The binder covers a mixed surface on a bacterial tRNA-specific adenosine deaminase. Part is a helix rich in lysine and arginine, with a leucine and a phenylalanine among the charges, and the rest is a cluster of loops offering both polar and hydrophobic groups.

The target's sequence is: MTEMHAGARDARYMQLALEQAQHAWDLGEVPVGAVVVKDDEVIAVGYNQPIGRHDPTAHAEVMALRAAAEKLGNYRLPGCELYVTLEPCVMCSGAMLHARLARVVYGAGDPKTGACGSVLNLFEQPALNHQTAIVGGVLADECGAFLKRFFAERRRAQAEARKLASPAT

The starting design, a 63-residue helical minibinder, is: DDEDEENFERARAEMLERFEESDGDPEDVADDLLMQFYSLYMNGYISDRVMDRIFDAFDELLQ

Structure prediction before any mutation:
Amino acid sequence: MTEMHAGARDARYMQLALEQAQHAWDLGEVPVGAVVVKDDEVIAVGYNQPIGRHDPTAHAEVMALRAAAEKLGNYRLPGCELYVTLEPCVMCSGAMLHARLARVVYGAGDPKTGACGSVLNLFEQPALNHQTAIVGGVLADECGAFLKRFFAERRRAQAEARKLASPAT
Amino acid sequence: DDEDEENFERARAEMLERFEESDGDPEDVADDLLMQFYSLYMNGYISDRVMDRIFDAFDELLQ
């Protein structure tokens, strides 16, 4: 087999990022996942854990970047791609620009805090970005549905807990 | 506090507007909005207390 379509390759890595998001889900965190790819191999993974780590910077992207940097022995990650299930915020976008990634790929858009085209676009700022490409919408429906399912379950569980704690009179 | 109250009132106004504008299933509207409010929460823009009140407001709107 000589090649895989670029779209199929991106979808495969985004599916692996979704598998990382499941780990965040299992911890009760907002379920965002990320993977870092170099030379067609996943070299690092991350998932959202700011609550459990008591660390406001512990987003999936930052966790994956830290792991990749440690593995490669360098805080700059040239030639690396990062896949994340939700459009990065300003903090994570800045970290990814510092990492000098070749490419960032995200799933679902984030109308409230997304910094890759929704609220603003840090990757369109030439003073900040020399080489990092940004691509969105990869498995966007699947990534969005995963988040919505998590929140729907949380909402229903919370409503049931309130009924038990405050008996109707 | 004043920031929590302001944040909740802004969220509630958005919930009411979105439910008034929607042609779709109210549960789908709620799920979409919760995704967005949890993004604010994950990024530190709203507190746990505000999220709890948002849940209560959704329960009331979906009655």
């Amino acid at each position: 087999m000589t090649e895989m379509h670029a779209g199929a390759r991106d979808a495969r890595y985004m599916q692996l990022a979704l598998e990382q998001a499941q780990h965040a889900w299992d911890l009760g965190e907002v379920p965002v996942g990320a993977v870092v790819v170099k030379d067609d191999e996943v070299i690092a993974v991350g998932y959202n854990q700011p609550i459990g780590r008591h660390d406001p910077t512990a987003h999936a992207e930052v966790m994956a970047l830290r792991a990749a940097a440690e593995k490669l022995g360098n805080y700059r990650l040239p030639g690396c791609e990062l896949y994340v299930t939700l459009e990065p915020c300003v903090m994570c976008s800045g970290a990814m620009l510092h990492a000098r990634l070749a490419r960032v790929v995200y799933g679902a858009g984030d109308p409230k805090t997304g910094a890759c085209g929704s609220v603003l676009n840090l990757f369109e700022q030439p003073a900040l970005n020399h080489q990092t490409a940004i691509v969105g919408g990869v498995l966007a429906d699947e990534c969005g549905a995963f988040l919505k399912r998590f929140f729907a379950e949380r909402r229903r569980a919370q409503a049931e807990a309130r009924k038990l704690a405050s008996p109707a009179t | 506090d004043d920031e929590d109250e302001e944040n909740f009132e802004r969220a509630r106004a958005e919930m009411l507007e979105r439910f008034e504008e929607s042609d779709g299933d109210p549960e789908d509207v709620a799920d979409d909005l919760l995704m967005q409010f949890y993004s604010l929460y994950m990024n530190g823009y709203i507190s746990d207390r505000v999220m709890d009140r948002i849940f209560d407001a959704f329960d009331e709107l979906l009655q």

Structures and outcomes alike are computed, with each change judged by its predicted interface rather than by experiment. Each mutant alters the binder and is compared with the parent sequence, the best design up to that point.

Q: Binder Tyr38 lies against target Val30 and Phe151 and hydrogen-bonds to Arg154, while binder Asp56 pairs with target Arg162. What do p.Tyr38Asp and p.Asp56Asn do?

A: Predicted binding is reduced, and the mutant has no reliable placement. Putting a charge where a ring covered hydrophobic surface may be costly, but the lost salt bridge could also matter.

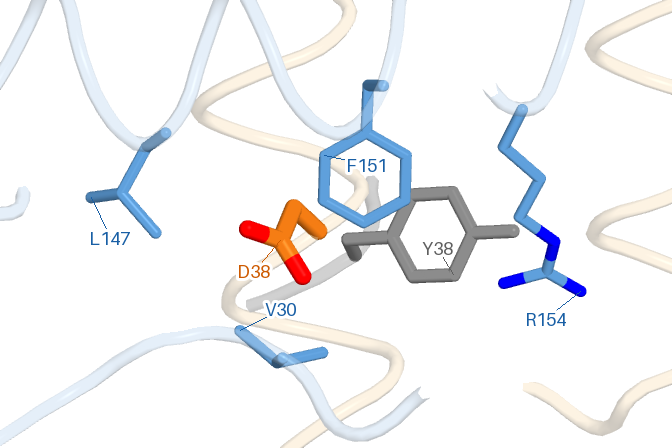
Close-up of p.Tyr38Asp with Val30, Leu147, Phe151 and Arg154, showing the old side chain in gray, the new in orange and target residues in blue. The close-ups each come from a single predicted structure, whose polar contacts are dashed; the description keeps to bonds found in a majority of the models.

Q: Gln36, in the binder's second helix, rests on target loop residues Pro111 and Lys112. How does p.Gln36Tyr fare?

A: It ranks lower, with an uncertain binding position. A rigid aromatic ring may fit this loop less well than flexible glutamine.

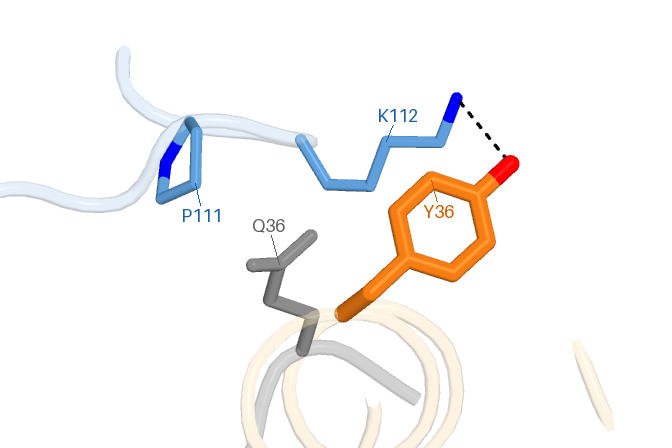
The p.Gln36Tyr substitution beside target Pro111 and Lys112.

Q: Binder Met35 nestles among target Leu147, Lys148 and Phe151, and binder Asn43 touches target Cys89 and hydrogen-bonds to Thr113. What follows from p.Met35Asn with p.Asn43Gln?

A: Computed binding goes down, and no dependable complex emerges. Polar asparagine probably suits the greasy patch poorly, and the longer glutamine may overshoot Thr113.

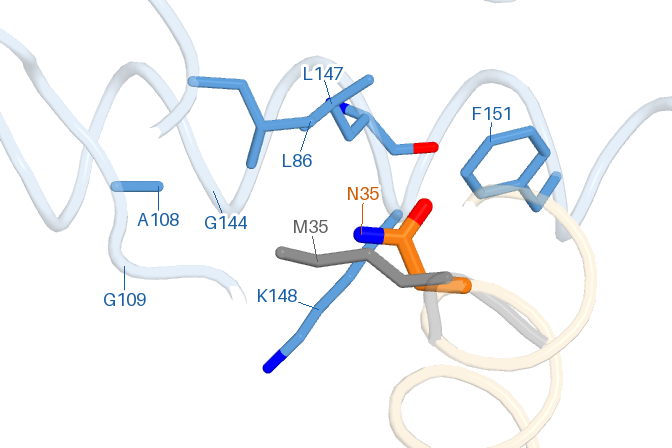
The p.Met35Asn variant laid onto the parent's pose, near target Leu147, Lys148 and Phe151.

Q: What about p.Asp32Gly, p.Leu34Phe and p.Asn43Gln? Asp32 forms a salt bridge with target Lys148, Leu34 leans on target Arg155, and Asn43 bonds to target Thr113.

A: The predicted effect is strongly negative, leaving the binder's position unresolved. Glycine removes a charge and tends to loosen helices, although either accompanying substitution could share the blame.

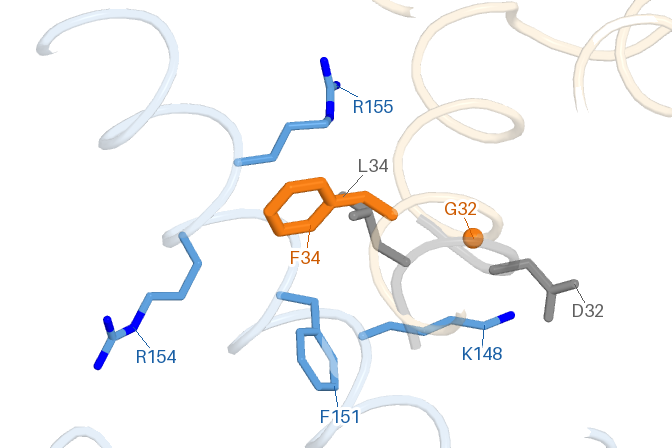
The p.Leu34Phe and p.Asp32Gly substitutions with target Lys148, Phe151 and Arg155.

Q: Binder Glu14 pairs with target Lys112, Ala30 grazes target Arg155, and Gln36 meets target Pro111 and Lys112. What happens with p.Glu14Gln, p.Ala30Gly and p.Gln36Trp?

A: This mutant ranks much lower and cannot be placed reliably. The result fits a dislike of large rings at 36, but a lost charge and a more flexible helix are also candidates.

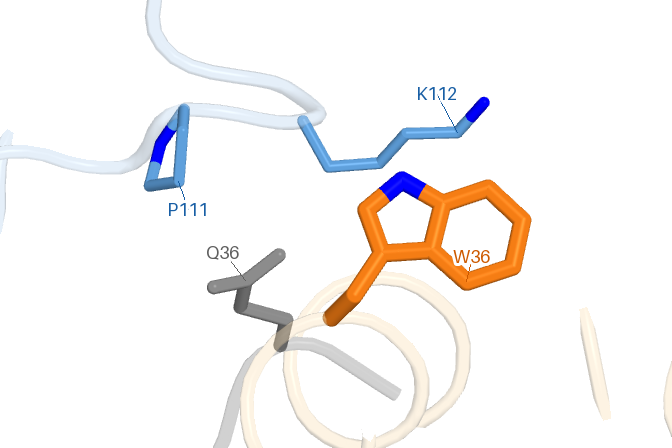
The p.Gln36Trp substitution next to target Pro111 and Lys112.

Q: Met35 sits against target Leu147, Lys148 and Phe151, while Asp59, in the binder's third helix, just brushes target Ala159. How do p.Met35Val and p.Asp59Leu perform?

A: Predicted binding is improved, and this becomes the parent sequence. Val35 keeps methionine's partners, and Leu59 lies along target Arg155, Gln158, Ala159 and Arg162. Long polar side chains have hydrocarbon stems, which leucine may be exploiting. The salt bridge to target Lys148 also shifts from binder Asp32 to Asp28. Neither substitution can be credited alone.

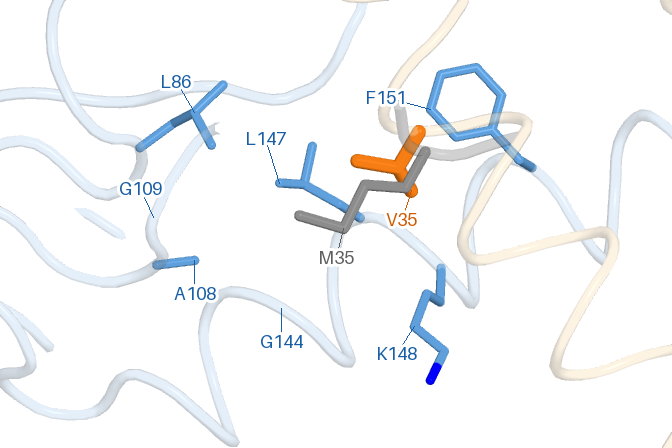
The p.Met35Val substitution among target Leu86, Leu147, Lys148 and Phe151.

Q: What comes of p.Gln36Glu, p.Tyr38His and p.Phe55Trp? Gln36 contacts target Pro111 and Lys112, Tyr38 covers target Val30 and Phe151, and Phe55 rests on target Arg154 and Arg155.

A: Computed binding goes up, and all three are carried forward. Glu36 adds a salt bridge to Lys112, His38 retains tyrosine's packing partners, and Trp55 extends to target Gln158. Binder Asp32 also regains Lys148. Better charge matching and a broader ring against the arginines are both plausible explanations.

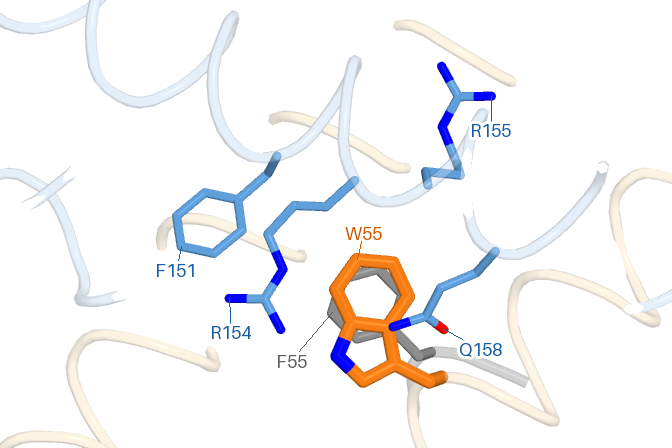
The p.Phe55Trp substitution with target Phe151, Arg154, Arg155 and Gln158.

Q: Glu36 pairs with target Lys112, Asp56 now only skims target Arg162, and Leu59 meets target Gln158, Ala159 and Arg162. What is the effect of p.Glu36Arg, p.Asp56Glu and p.Leu59Lys?

A: The combination is expected to hurt badly, and it yields no trustworthy pose. Repulsion is a likely cause, since the new arginine and lysine would face positively charged parts of the target.

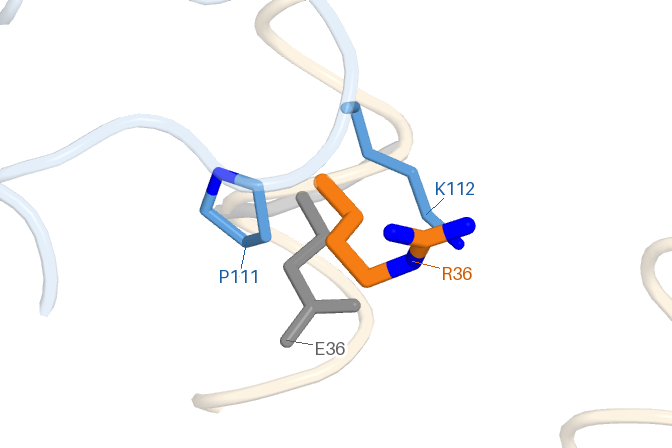
The p.Glu36Arg variant laid onto the parent's pose, beside target Pro111 and Lys112.

Q: His38 touches target Val30 and Phe151, and Tyr45, in a binder loop, lies on target Thr113. Where do p.His38Phe and p.Tyr45Leu rank?

A: They rank lower. Phe38 keeps the same neighbors, but Leu45 hardly reaches Thr113. The loss could reflect that thinner contact or a preference for a ring with a polar group at 38.

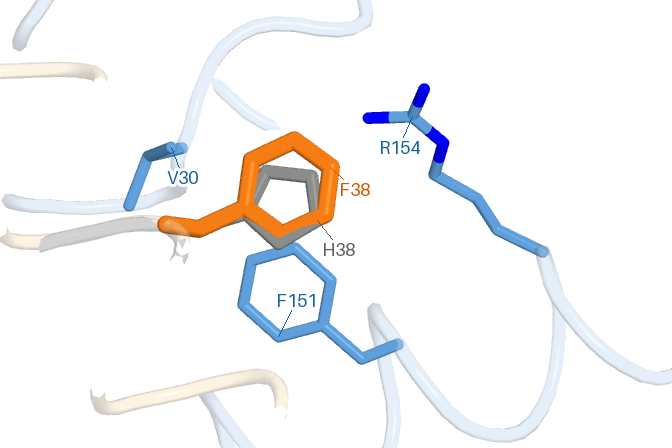
The p.His38Phe substitution with target Val30, Phe151 and Arg154.

Q: Val35, Trp55 and Leu59 line the target helix between Leu147 and Arg162. What if p.Val35Met, p.Trp55Phe and p.Leu59Asp restore the starting residues?

A: Computed binding goes down sharply. Met35 and Phe55 keep the same partners, and Asp59 even forms salt bridges with target Arg155 and Arg162, although binder Asp28 loses its link to target Lys148. Close hydrophobic fit may be worth more here than additional ion pairs.

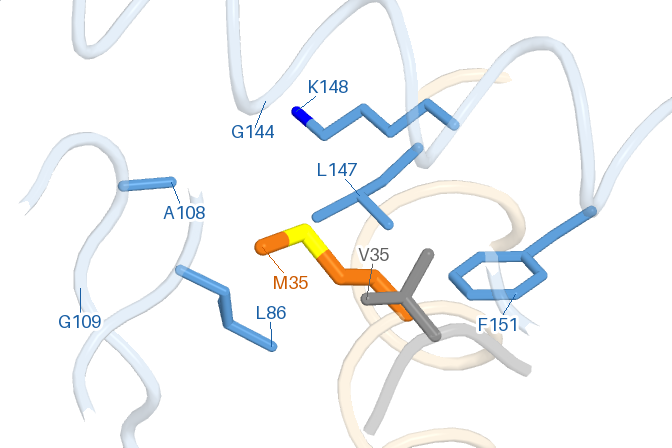
The p.Val35Met substitution near target Leu147, Lys148 and Phe151.

Q: Phe58, in the binder's third helix, makes no lasting contact with the target in the parent sequence. What does p.Phe58Leu do?

A: The predicted effect is positive, and Leu58 joins the parent sequence. It makes no lasting contact either. Binder Arg18 no longer sits close to the like-charged target Lys112, but Glu36 loses its salt bridge to that lysine. The contacts offer no clear explanation, though the binder's own helices may settle differently.

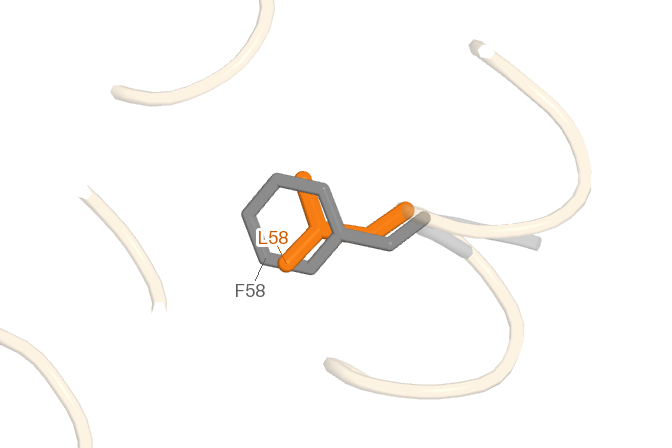
The p.Phe58Leu substitution, with no target residue close enough to be drawn.

Q: Val35 and His38 flank target Phe151, with His38 also on target Val30, while Glu60 grazes target Arg162. How do p.Val35Ile, p.His38Lys and p.Glu60Leu fare?

A: Predicted binding is greatly reduced. Each new residue keeps its predecessor's neighbors, while binder Asp32 stops packing against target Lys148. Isoleucine may crowd its site, or lysine may be a poor replacement for a ring so near the positive helix.

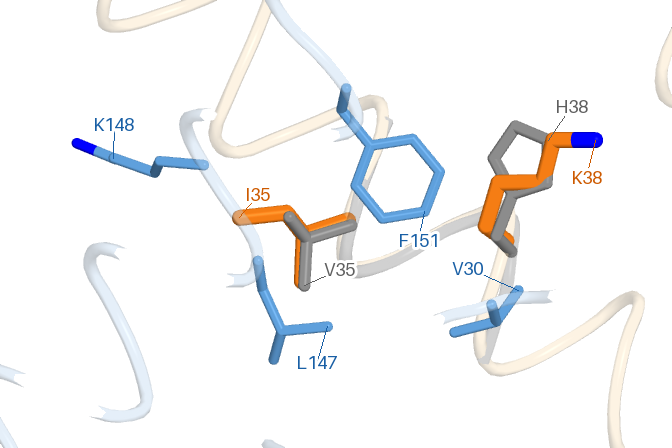
The p.Val35Ile and p.His38Lys substitutions with target Val30, Leu147, Lys148 and Phe151.

Q: Binder Glu14 and Glu27 pair with target Lys112 and Arg155 respectively, and Asn43 hydrogen-bonds to target Thr113. What follows from p.Glu14Gln, p.Glu27Tyr and p.Asn43Trp?

A: The mutant ranks far lower, without a credible binding arrangement. It gives up both acidic partners and puts a bulky ring where a small amide fitted among the loops. Any of these could be responsible.

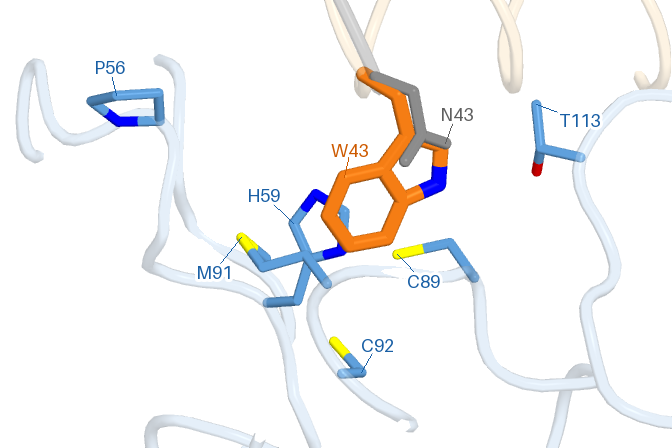
The p.Asn43Trp variant laid onto the parent's pose, near target His59, Cys89 and Thr113.

Q: Binder Asp28 forms a salt bridge with target Lys148. What does p.Asp28Asn change?

A: Predicted binding is essentially unchanged, and the parent sequence stays. Asn28 hydrogen-bonds to the same lysine, so a neutral partner seems sufficient, perhaps because binder Asp32 still supplies a charge.

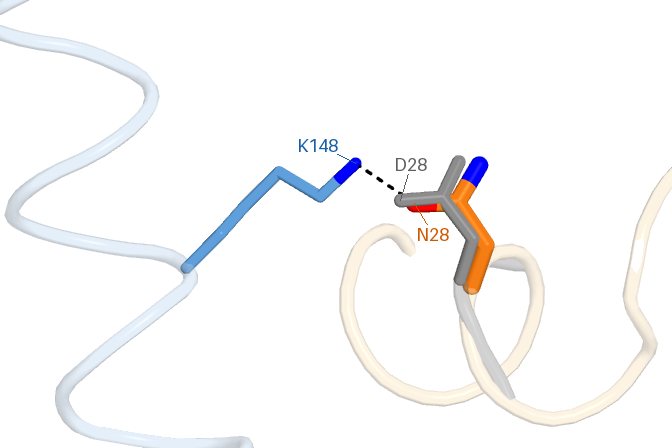
The p.Asp28Asn substitution beside target Lys148.

Q: Val35 fits against target Leu147, Lys148 and Phe151. What is the outcome of p.Val35Tyr?

A: This substitution is expected to hurt considerably. Tyr35 reaches target Leu86 and hydrogen-bonds to the backbone of Gly109, but it leaves Lys148. Binder Asp32 also loses its packing on Lys148, and Trp55 comes off target Phe151. The large ring appears to make its new contacts at the expense of the surrounding fit.

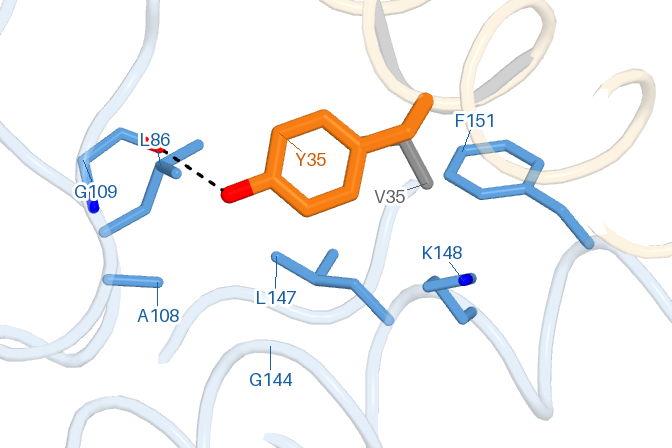
The p.Val35Tyr substitution with target Leu86, Gly109, Leu147, Lys148 and Phe151.

Q: Leu40 leans on target Lys112, and Asp56 lightly touches target Arg162. What do p.Leu40Val and p.Asp56Asn bring?

A: The predicted effect is negative. Val40 still meets Lys112, and Asn56 only brushes target Gln158 and Arg162. Binder Glu36 regains its salt bridge and Trp55 hydrogen-bonds to Gln158, but binder Arg18 again approaches Lys112. That repulsion, or valine's shorter reach, might outweigh the gains.

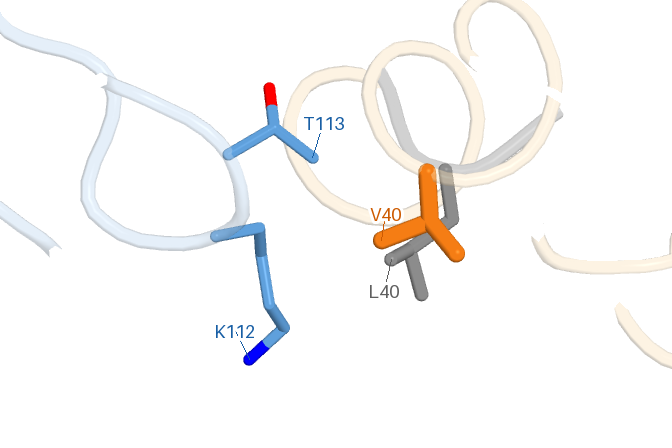
The p.Leu40Val substitution with target Lys112 and Thr113.

Q: With Asp56 at the fringe of target Arg162, how does p.Asp56Gln alone compare?

A: It ranks about level and is not kept. Gln56 reaches far enough to hydrogen-bond to Arg162, but such a peripheral bond may offer little over bonding to water.

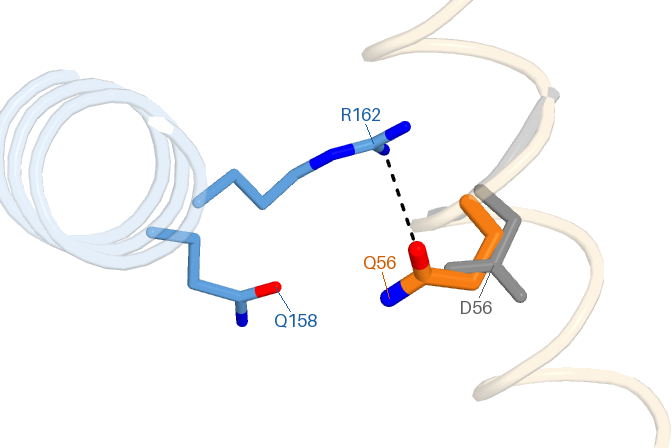
The p.Asp56Gln substitution near target Gln158 and Arg162.

Q: Binder Glu60 also has only a glancing contact with target Arg162. What does p.Glu60Leu do by itself?

A: Computed binding holds roughly steady, so the parent sequence stands. Leu60 has no persistent target contact. This suggests that the large drop when it accompanied p.Val35Ile and p.His38Lys came from one or both of those substitutions.

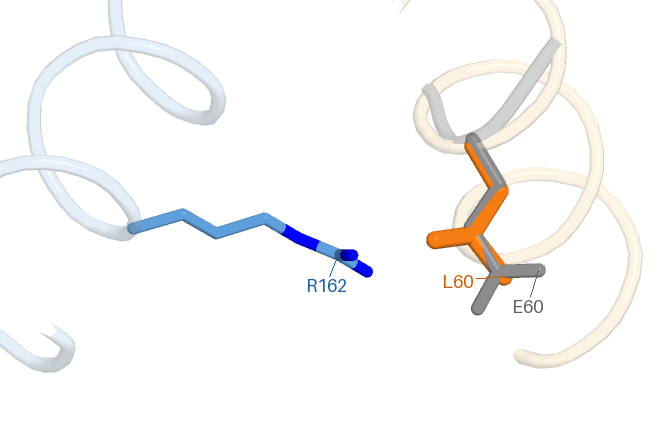
The p.Glu60Leu substitution beside target Arg162.

The best design carries p.Met35Val, p.Gln36Glu, p.Tyr38His, p.Phe55Trp, p.Phe58Leu and p.Asp59Leu. It ranks far higher than the start, and its interface is predicted with confidence.

Its sequence is: DDEDEENFERARAEMLERFEESDGDPEDVADDLLVEFHSLYMNGYISDRVMDRIWDALLELLQ

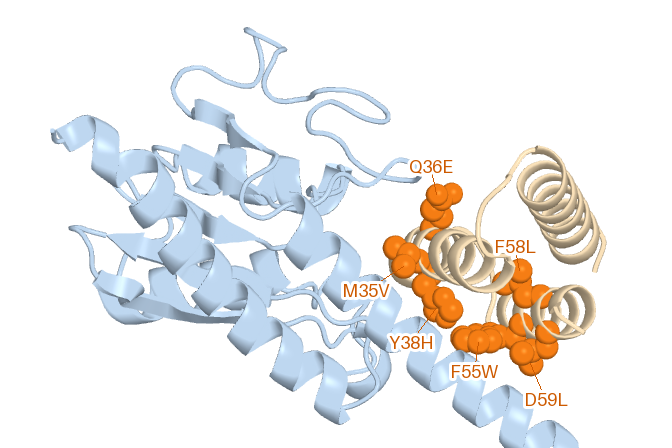
The final complex, with the target in pale blue, the binder in pale orange and side chains that differ from the start as orange spheres.

The predictions favor a binder that packs closely around target Phe151, with a compact hydrophobic residue at 35, a ring such as histidine at 38 and a broad aromatic at 55 lying along target Arg154 and Arg155. Leucine is favored at 58 and appears to suit 59. Only the gain at 58 is isolated, so the others are best read as a set.

Around this core, the favored design places acidic residues at 14, 27, 31, 32 and 36, near target Lys112, Lys148 and Arg155. Binder Ser39 and Asn43 hydrogen-bond to the loop bearing target Thr113, with Leu40 and Tyr45 packed alongside. Positions 28, 56 and 60 look more forgiving. The predictions argue against tyrosine at 35 or 36 and, less directly, against new positive charges facing the target, replacing Asn43, or trading snug packing for extra polar bonds.